Questions on a minibinder and its dehydrogenase target

The target is a dehydrogenase from Bacillales, and the sequence shown may be only one domain of it.

Target sequence: MSQLYRITRAFQENGESEASGISLEECKAYFASKPDFTYTTVFTVKGQTTMSIEGEFFMWSFGEAQIPFRHFQGDIYVSGTNKAVIPIMMEVAGDLRADVAEA

Starting binder, the first working design: QNLFFRFNRPDGSVVELTARNRRAIRELFEAFIAGRISRREAVRRMYRILLAAALDVDEEDVDFELSENMEIAMSLVFDHYYIRIVEDEEEQ

Structure prediction before any mutation:
Amino acid sequence: MSQLYRITRAFQENGESEASGISLEECKAYFASKPDFTYTTVFTVKGQTTMSIEGEFFMWSFGEAQIPFRHFQGDIYVSGTNKAVIPIMMEVAGDLRADVAEA
Amino acid sequence: QNLFFRFNRPDGSVVELTARNRRAIRELFEAFIAGRISRREAVRRMYRILLAAALDVDEEDVDFELSENMEIAMSLVFDHYYIRIVEDEEEQ
Repeated sequence: MSQLYRITRAFQENGESEASGISLEECKAYFASKPDFTYTTVFTVKGQTTMSIEGEFFMWSFGEAQIPFRHFQGDIYVSGTNKAVIPIMMEVAGDLRADVAEA
Repeated sequence: QNLFFRFNRPDGSVVELTARNRRAIRELFEAFIAGRISRREAVRRMYRILLAAALDVDEEDVDFELSENMEIAMSLVFDHYYIRIVEDEEEQ
């Protein structure tokens, strides 16, 4: 069953504070150390047609799949369409001292 | 930050959605919010509308399989497309 998740600090003490969210710069620094992630500002999917989406993406490579971890307004959004993403999502949340919630 | 997206035809040109397309997309969001269709079905219906527009055919003539990567991309667009439709209608 398809599900959208978010990695967030919103449920922690002072979670409402803008300073308590995951900043884009923190996100870039964290994922730079991760060999299976690639930063991009455009997510492109090709087929009979092509779709391009602008945003702040940390693309997780798993086999032939490219699964975006999208930074937006202090949270990181991750699709649960491919269940293989769940262990890495939980690892990232732990490393960033954040929680995983349904978005 | 709003998502910005493009949907390109096979020849590389950008698809421009018609008022009919935008109305159909609004109706599927309404059906989803009302609980009449699942999120996955709504995402698939939205892709059908976009693909029909890209191929310049009627929706009933579109046959497709949704790859995992395209389903992920469509889910991102689904989450933010409602905002873009509303903004486009307000500007016109």

Every structure and every effect on binding described here was computed, and none was measured in a laboratory.

True or false: p.Leu51Arg would boost the working design's affinity for the target. False; predicted affinity goes down, and the working design stays as it was. Residue 51 sits on the binder's second helix, where Leu51 only grazes the target's Gln48 and Thr49. Arg51 hydrogen-bonds to Gln48 and rests against it. Elsewhere, though, the binder's Leu3 loses the target's Ile53 and Arg70, and Phe4 trades Glu54 for Ile53. One new polar contact perhaps does not repay putting a long, charged side chain where a greasy one sat.

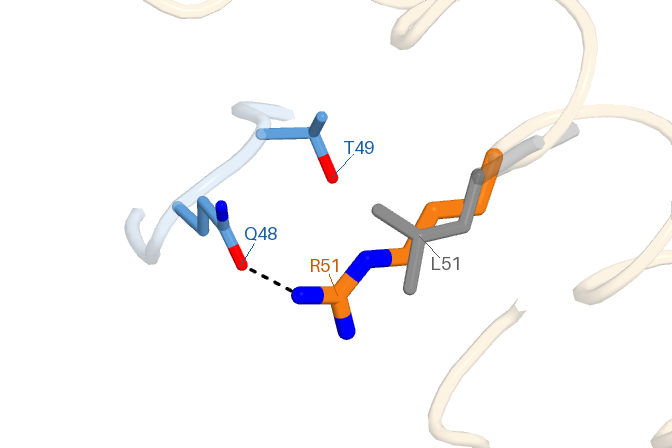
Close-up of p.Leu51Arg, with the old side chain in gray, the new one in orange and the target's Gln48 and Thr49 in blue. The close-ups each come from a single predicted structure, whose polar contacts are dashed; the text goes by what most predictions agree on, which may be fewer bonds.

Predict the consequence of p.Phe5Leu for target engagement. Probably weaker engagement, so the replacement is not kept. Phe5 lies on the binder's first strand and presses against the target's Ile53; Leu5 meets Met51 instead. The binder's Ala54 gains Thr49, but helix 3 loosens, with Asn69 losing the target's Val45 and Ile72 losing Phe43. Leucine is smaller than phenylalanine and not aromatic, so it may simply cover less of this greasy patch.

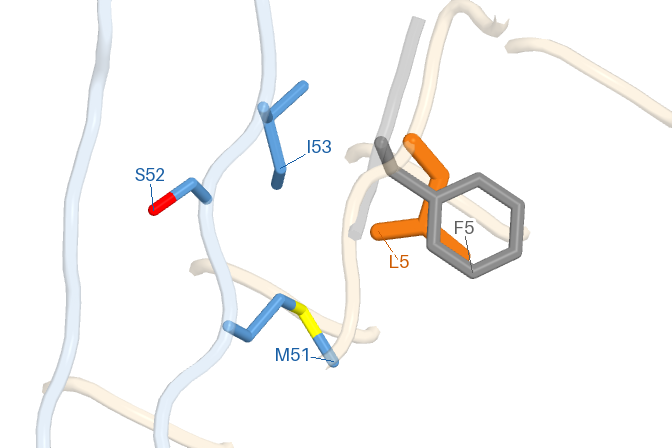
Close-up of p.Phe5Leu, with the target's Met51, Ser52 and Ile53.

When you have a moment, I would like to know how the p.Gln1Ser/p.Phe5Leu/p.Arg6Tyr mutant compares with the working design in its affinity for the target. It is predicted to fall short, and the working design is unchanged. In the opening loop, Gln1 leans on the target's Phe72, while Ser1 hardly reaches it. Leu5 again meets Met51 rather than Ile53. On the same strand, Tyr6 keeps the backbone pairing with Ser52 and adds a hydrogen bond to Glu54. That extra bond does not rescue the trio. The loss at position 5 may contribute, since the same replacement alone is also predicted to weaken binding, but the three cannot be separated here.

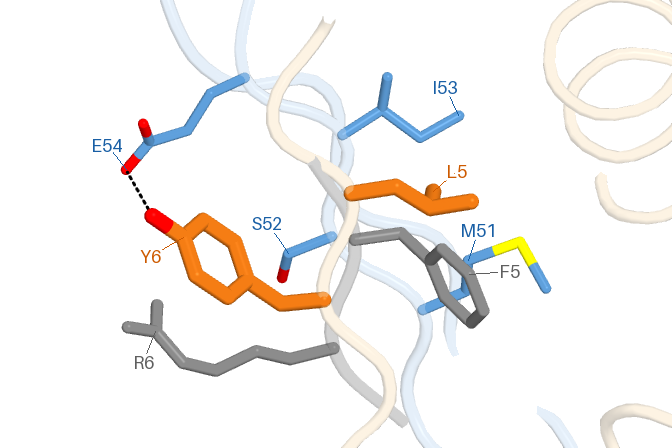
Close-up of p.Arg6Tyr/p.Phe5Leu, with the target's Met51, Ser52, Ile53 and Glu54.

True or false: p.Phe4Ile would boost the working design's affinity for the target. False; computed affinity stays about level, and Phe4 remains in the working design. Position 4 is in the loop leading into the first strand. Phe4 pairs backbone to backbone with the target's Glu54 and also rests its side chain there, and Ile4 does both as well. The backbone pairing does not depend on an aromatic ring, which probably explains why so little changes.

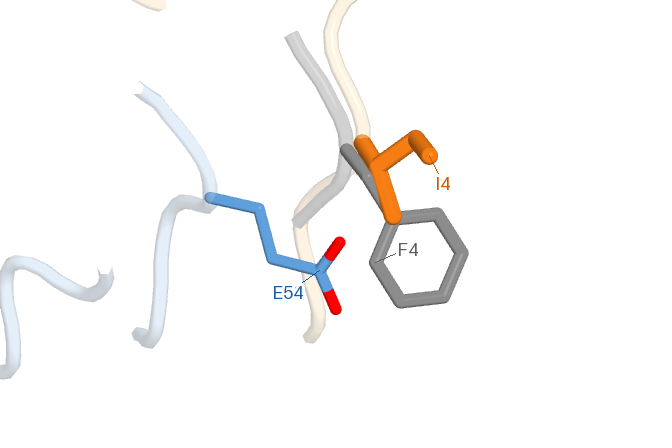
Close-up of p.Phe4Ile, with the target's Glu54.

Predict the consequence of p.Gln1Asn for target engagement. Probably no real change in engagement, and the working design stands. Gln1, at the very start of the binder, lies against the target's Phe72. Asn1, one carbon shorter, has no lasting contact with the target at all. Losing that touch costs almost nothing in the prediction, so the contact was probably worth little.

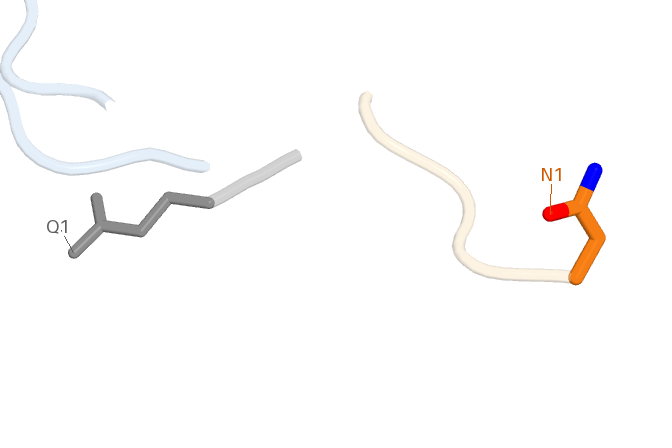
Close-up of p.Gln1Asn, with the old binder laid onto the new pose and no target residue close enough to be drawn.

When you have a moment, I would like to know how the p.Leu3Phe/p.Arg6Glu/p.Ala54Ile mutant compares with the working design in its affinity for the target. It is expected to fall short, and none of the three is carried forward. In the loop, Phe3 keeps Leu3's partners, the target's Ile53 and Arg70. On strand 1, Glu6 keeps the backbone pairing with Ser52. On helix 2, Ile54 makes a fuller contact with Thr49 than Ala54 did. The contacts alone therefore do not explain the drop. One possibility is charge: Glu6 puts a negative side chain where a positive one sat, in a region that includes the target's own Glu54.

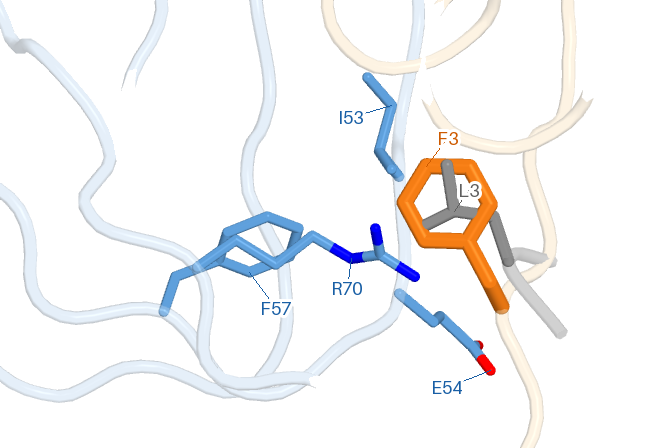
Close-up of p.Leu3Phe, with the target's Ile53, Glu54, Phe57 and Arg70.

True or false: p.Leu55Glu would boost the working design's affinity for the target. False; affinity is predicted to stay about level, and Leu55 is retained. This helix 2 residue only brushes the target's Gln48, and Glu55 does the same. A side chain this marginal to the interface can probably swap grease for negative charge without much consequence.

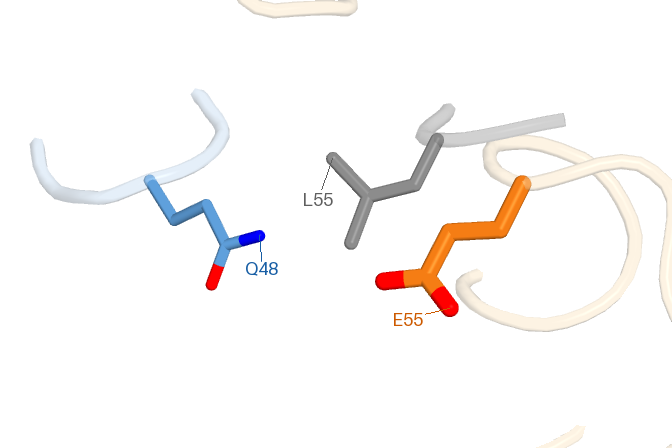
Close-up of p.Leu55Glu, with the target's Gln48.

Predict the consequence of p.Glu71Pro for target engagement. Probably much weaker engagement, and the working design keeps Glu71. That residue lies on helix 3 and has only a light touch on the target's Thr81, so a lost contact is a poor explanation for so large a drop. With Pro71 the model finds no placement of the binder it can trust, which leaves no new contacts to describe. Proline fits badly within a helix, so the likelier harm is to helix 3 itself.

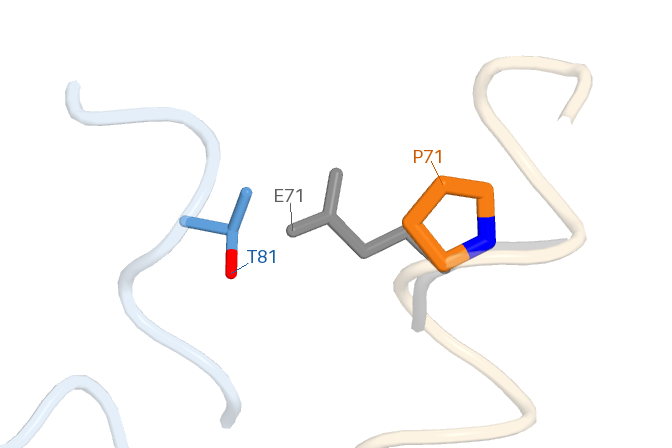
Close-up of p.Glu71Pro, with the target's Thr81.

When you have a moment, I would like to know how the p.Leu55Lys mutant compares with the working design in its affinity for the target. It is predicted to match closely, and the working design does not change. Lys55, like Leu55 on helix 2, makes only slight contact with the target's Gln48. Over on helix 3, Glu71 gains Thr81 while Ile72 gives up Ser79. Position 55 has now accepted a negative and a positive charge with little predicted effect, which suggests that it lies at the edge of the interface.

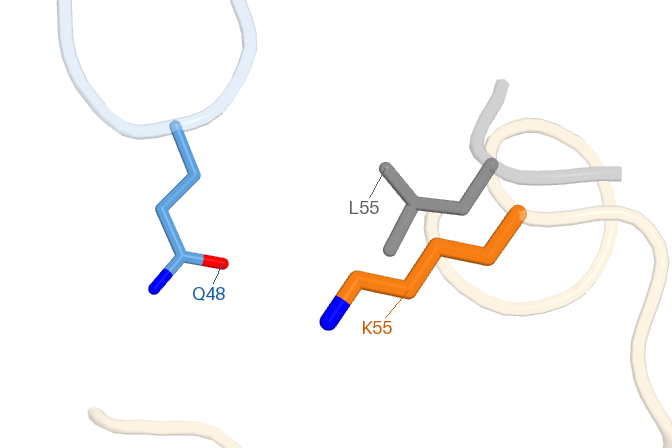
Close-up of p.Leu55Lys, with the target's Gln48.

True or false: p.Leu3Gln/p.Met70Gln/p.Asp79Trp would boost the working design's affinity for the target. True; predicted affinity goes up by a large margin, and this mutant becomes the working design. In the loop, Gln3 gives up Leu3's contacts with the target's Ile53 and Arg70, and Phe4 takes over both. On helix 3, Gln70 keeps Met51 but releases Val45. Further along that helix, Asp79 only skimmed Leu4, whereas Trp79 covers Leu4, Phe72 and Tyr77. A large aromatic side chain among greasy target residues may well help, but the three replacements arrive together and the credit cannot be divided.

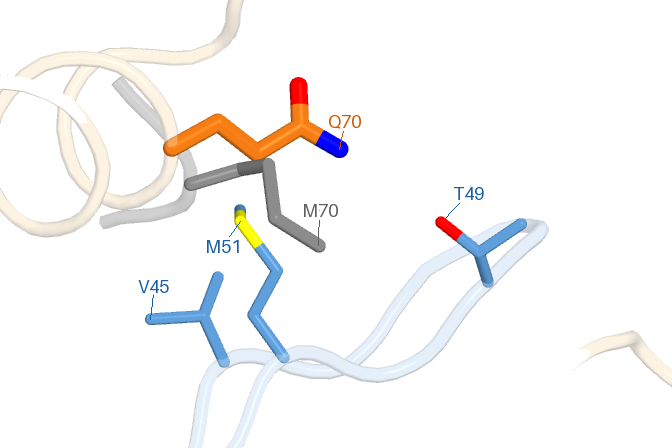
Close-up of p.Met70Gln, with the target's Val45, Thr49 and Met51.

Predict the consequence of p.Gln3Asn/p.Arg39Ser/p.Gln70Met for target engagement. Probably weaker engagement, so Gln3, Arg39 and Gln70 all stay. Asn3 touches the target's Glu54 as lightly as Gln3 did. Met70 regains Val45 and holds Met51. On helix 2, Arg39 hydrogen-bonds to the backbone of Ala103, and Ser39 loses that bond, keeping only a faint touch on Ser2. Serine is much shorter than arginine, so the lost reach may matter, though the trio does not prove it. Contacts from the binder's Tyr47 and Ala73 to Met51 also disappear.

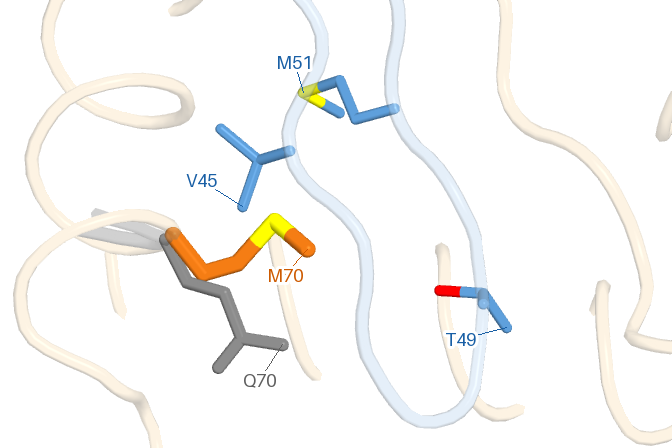
Close-up of p.Gln70Met, with the target's Val45, Thr49 and Met51.

When you have a moment, I would like to know how the p.Phe4Val/p.Phe5Leu/p.Phe7Val mutant compares with the working design in its affinity for the target. It is modelled as falling short, and all three phenylalanines remain. Val4 keeps the backbone pairing with the target's Glu54 but loses Ile53 and Arg70. Leu5 only skims Met51, Ser52 and Ile53, where Phe5 sat firmly on Met51 and Ile53. Val7 holds Met51 but drops Thr49. Three aromatic side chains shrink at once, so reduced coverage is a fair inference, with no way to say which loss weighs most.

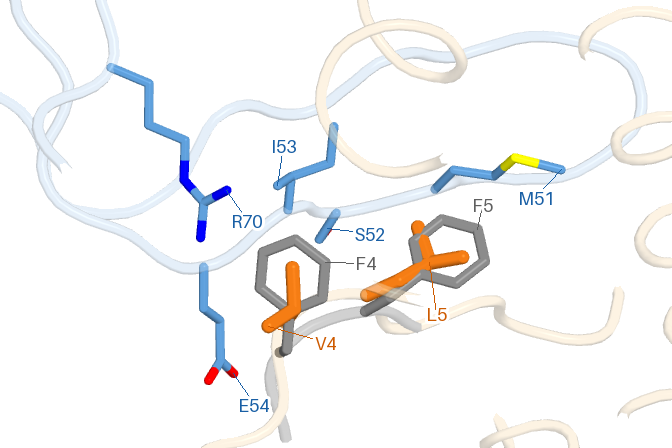
Close-up of p.Phe4Val/p.Phe5Leu, with the target's Met51, Ser52, Ile53, Glu54 and Arg70.

True or false: p.Arg40Tyr would boost the working design's affinity for the target. False; computed affinity stays about level, and Arg40 is kept. From helix 2, Arg40 rests against the target's Ser2, while Tyr40 has no lasting contact. Meanwhile Glu71 on helix 3 gains a hydrogen bond to Thr81, which may offset the loss. Either way, the contact with Ser2 does not look essential.

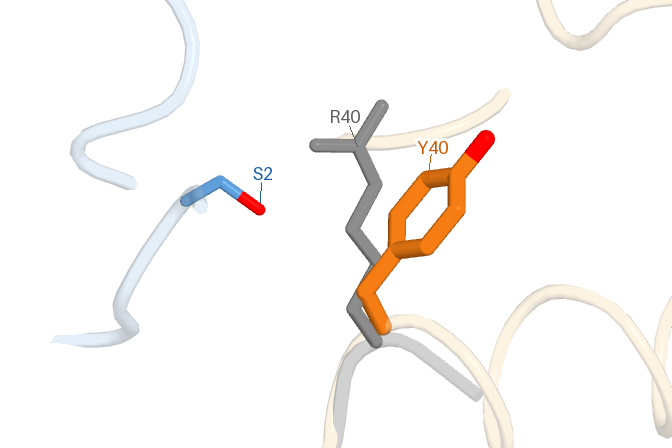
Close-up of p.Arg40Tyr, with the target's Ser2.

Predict the consequence of p.Phe4Lys/p.Arg40Asp/p.Glu68Ala for target engagement. Probably much weaker engagement, and the working design is left alone. Lys4 keeps the backbone pairing with the target's Glu54 but loses Phe4's contacts with Ile53 and Arg70. Asp40 no longer meets Ser2. On helix 3, Ala68 is too short to replace Glu68's hydrogen bond to Asn82, and neighboring Glu71 loses Ser2 and Thr81. A positive lysine is a poor substitute for an aromatic ring beside Ile53 and the positive Arg70, which may be part of the story, but the damage cannot be assigned to any one replacement.

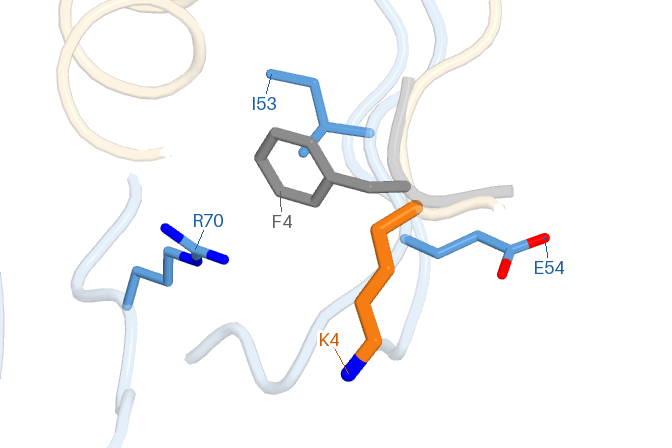
Close-up of p.Phe4Lys, with the target's Ile53, Glu54 and Arg70.

When you have a moment, I would like to know how the p.Trp79Gln mutant compares with the working design in its affinity for the target. It is predicted to outperform it, and Gln79 enters the working design. On helix 3, Gln79 keeps Trp79's contacts with the target's Leu4 and Tyr77 but gives up Phe72. Further along the helix, Ile83 now covers Phe72 and Tyr77, and Glu87 hydrogen-bonds to Gln73. A salt bridge between the binder's Arg6 and the target's Glu54 is lost. The smaller side chain may leave room for Ile83 to settle, which would explain the gain.

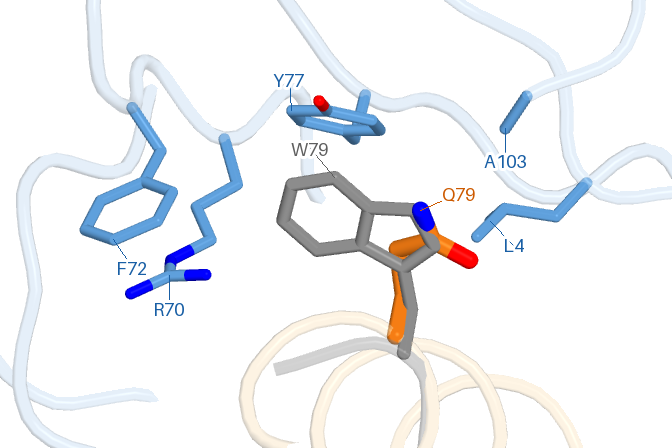
Close-up of p.Trp79Gln, with the target's Leu4, Arg70, Phe72, Tyr77 and Ala103.

True or false: p.Val77Met would boost the working design's affinity for the target. False; predicted affinity goes down, and Val77 stays. This helix 3 residue sits snugly on the target's Ile53, while Met77 scarcely meets it. Nearby, Ala73 loses Met51, although Leu76 picks up Tyr77. Methionine is as greasy as valine but longer, so the trouble is more likely one of size than of polarity.

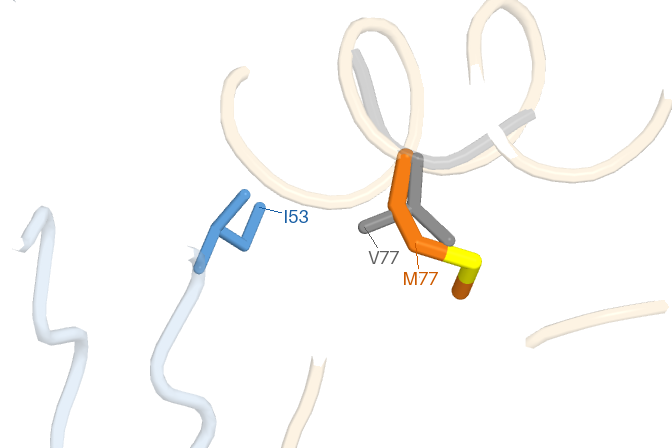
Close-up of p.Val77Met, with the target's Ile53.

Predict the consequence of p.Phe5Leu/p.Asn21Gln/p.Gln79Asp for target engagement. Probably much weaker engagement, and the working design is retained. Leu5 still meets the target's Met51, as Phe5 does. Residue 21, on helix 1, touches nothing on the target before or after. Asp79 keeps Leu4 but loses Tyr77, and Gln70 and Glu71 lose Met51 and Ser2. Arg6 regains its salt bridge with Glu54, which is not enough to compensate. The shorter, negatively charged Asp79 may suit this greasy corner less well than Gln79, but Leu5 could also share the blame.

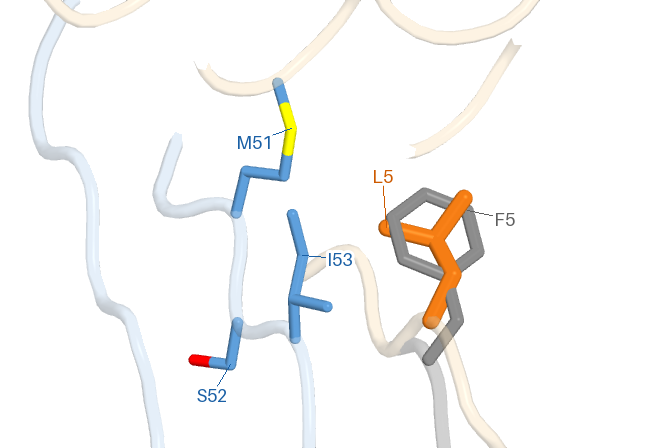
Close-up of p.Phe5Leu, with the target's Met51, Ser52 and Ile53.

When you have a moment, I would like to know how the p.Arg39Pro mutant compares with the working design in its affinity for the target. It is expected to fall short, and Arg39 stays. From helix 2, Arg39 lies against the target's Leu4 and hydrogen-bonds to the backbone of Ala103. Pro39 has no lasting contact. The loss of a long side chain able to hydrogen-bond is a likely cause, though proline may also disturb the helix, and this mutant cannot tell the two apart.

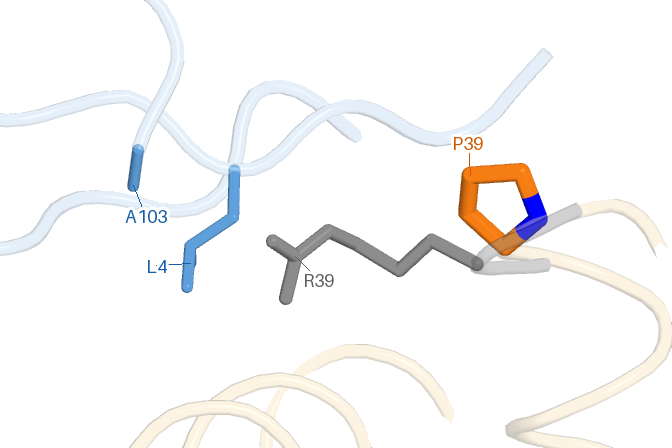
Close-up of p.Arg39Pro, with the target's Leu4 and Ala103.

True or false: p.Phe7Asn/p.Gln79Asp/p.Ile83Gln would boost the working design's affinity for the target. False; modelled affinity goes down, and the working design is unchanged. On strand 1, Asn7 exchanges Phe7's contacts with the target's Thr49 and Met51 for a hydrogen bond to Thr49. On helix 3, Asp79 loses Leu4 and Tyr77, and Gln83 loses Phe72 and Tyr77. Asn69 gains Phe43 and a hydrogen bond to the backbone of Gln66, without restoring the balance. Polar side chains probably make poor replacements for Phe7 and Ile83 against greasy neighbors, but the three effects remain tangled.

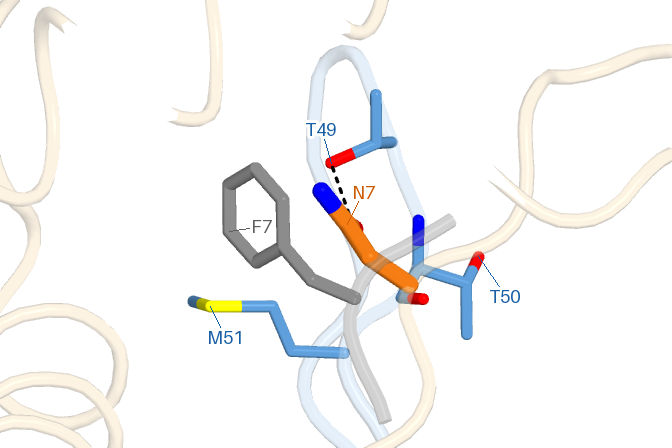
Close-up of p.Phe7Asn, with the target's Thr49, Thr50 and Met51.

The best design overall is therefore the p.Trp79Gln mutant. It differs from the starting binder by p.Leu3Gln, p.Met70Gln and p.Asp79Gln, and its predicted affinity is far better.

Best design: QNQFFRFNRPDGSVVELTARNRRAIRELFEAFIAGRISRREAVRRMYRILLAAALDVDEEDVDFELSENQEIAMSLVFQHYYIRIVEDEEEQ

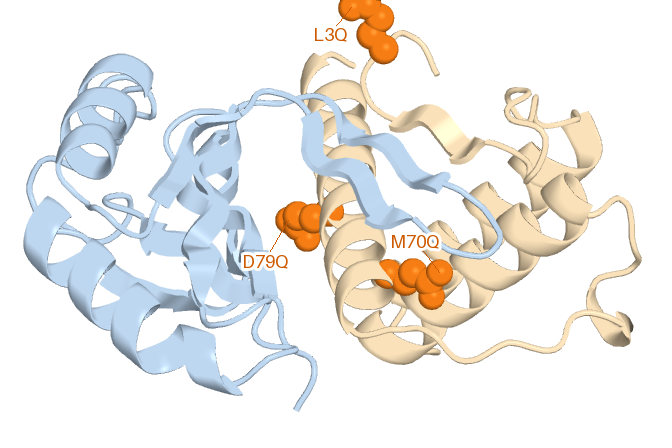
The whole final complex, with the target in pale blue, the binder in pale orange and the side chains that differ from the start as orange spheres.

What does this target want from a binder? The predictions favor a first strand that pairs its backbone with the target's Thr50, Ser52 and Glu54 while offering greasy side chains to Met51 and Ile53. Position 5 should stay phenylalanine: leucine is predicted to be worse alone and appears in three weaker combinations. Position 4 tolerates isoleucine, at least in the starting design, while valine and lysine there appear only in weaker combinations. Phe7 also looks worth keeping, on less certain evidence.

Helix 3 carries the other half. Ile72, Ala73, Leu76 and Val77 cover the target's Phe43, Met51, Ile53 and Pro68, and at 77 a compact valine is favored over methionine. At 79, glutamine is favored over tryptophan, while aspartate appears only in the starting design and in weaker combinations. Ile83 belongs against Phe72 and Tyr77, though its replacement was never tried alone. Glutamine at 70 came with the large gain, but its own share is unknown. On helix 2, arginine at 39 is favored for reaching Leu4 and Ala103.

Positions 1, 40 and 55 matter less: single replacements there change little. What the predictions advise against is proline at 71 or 39, arginine at 51, and trading the strand's aromatic side chains for smaller or polar ones.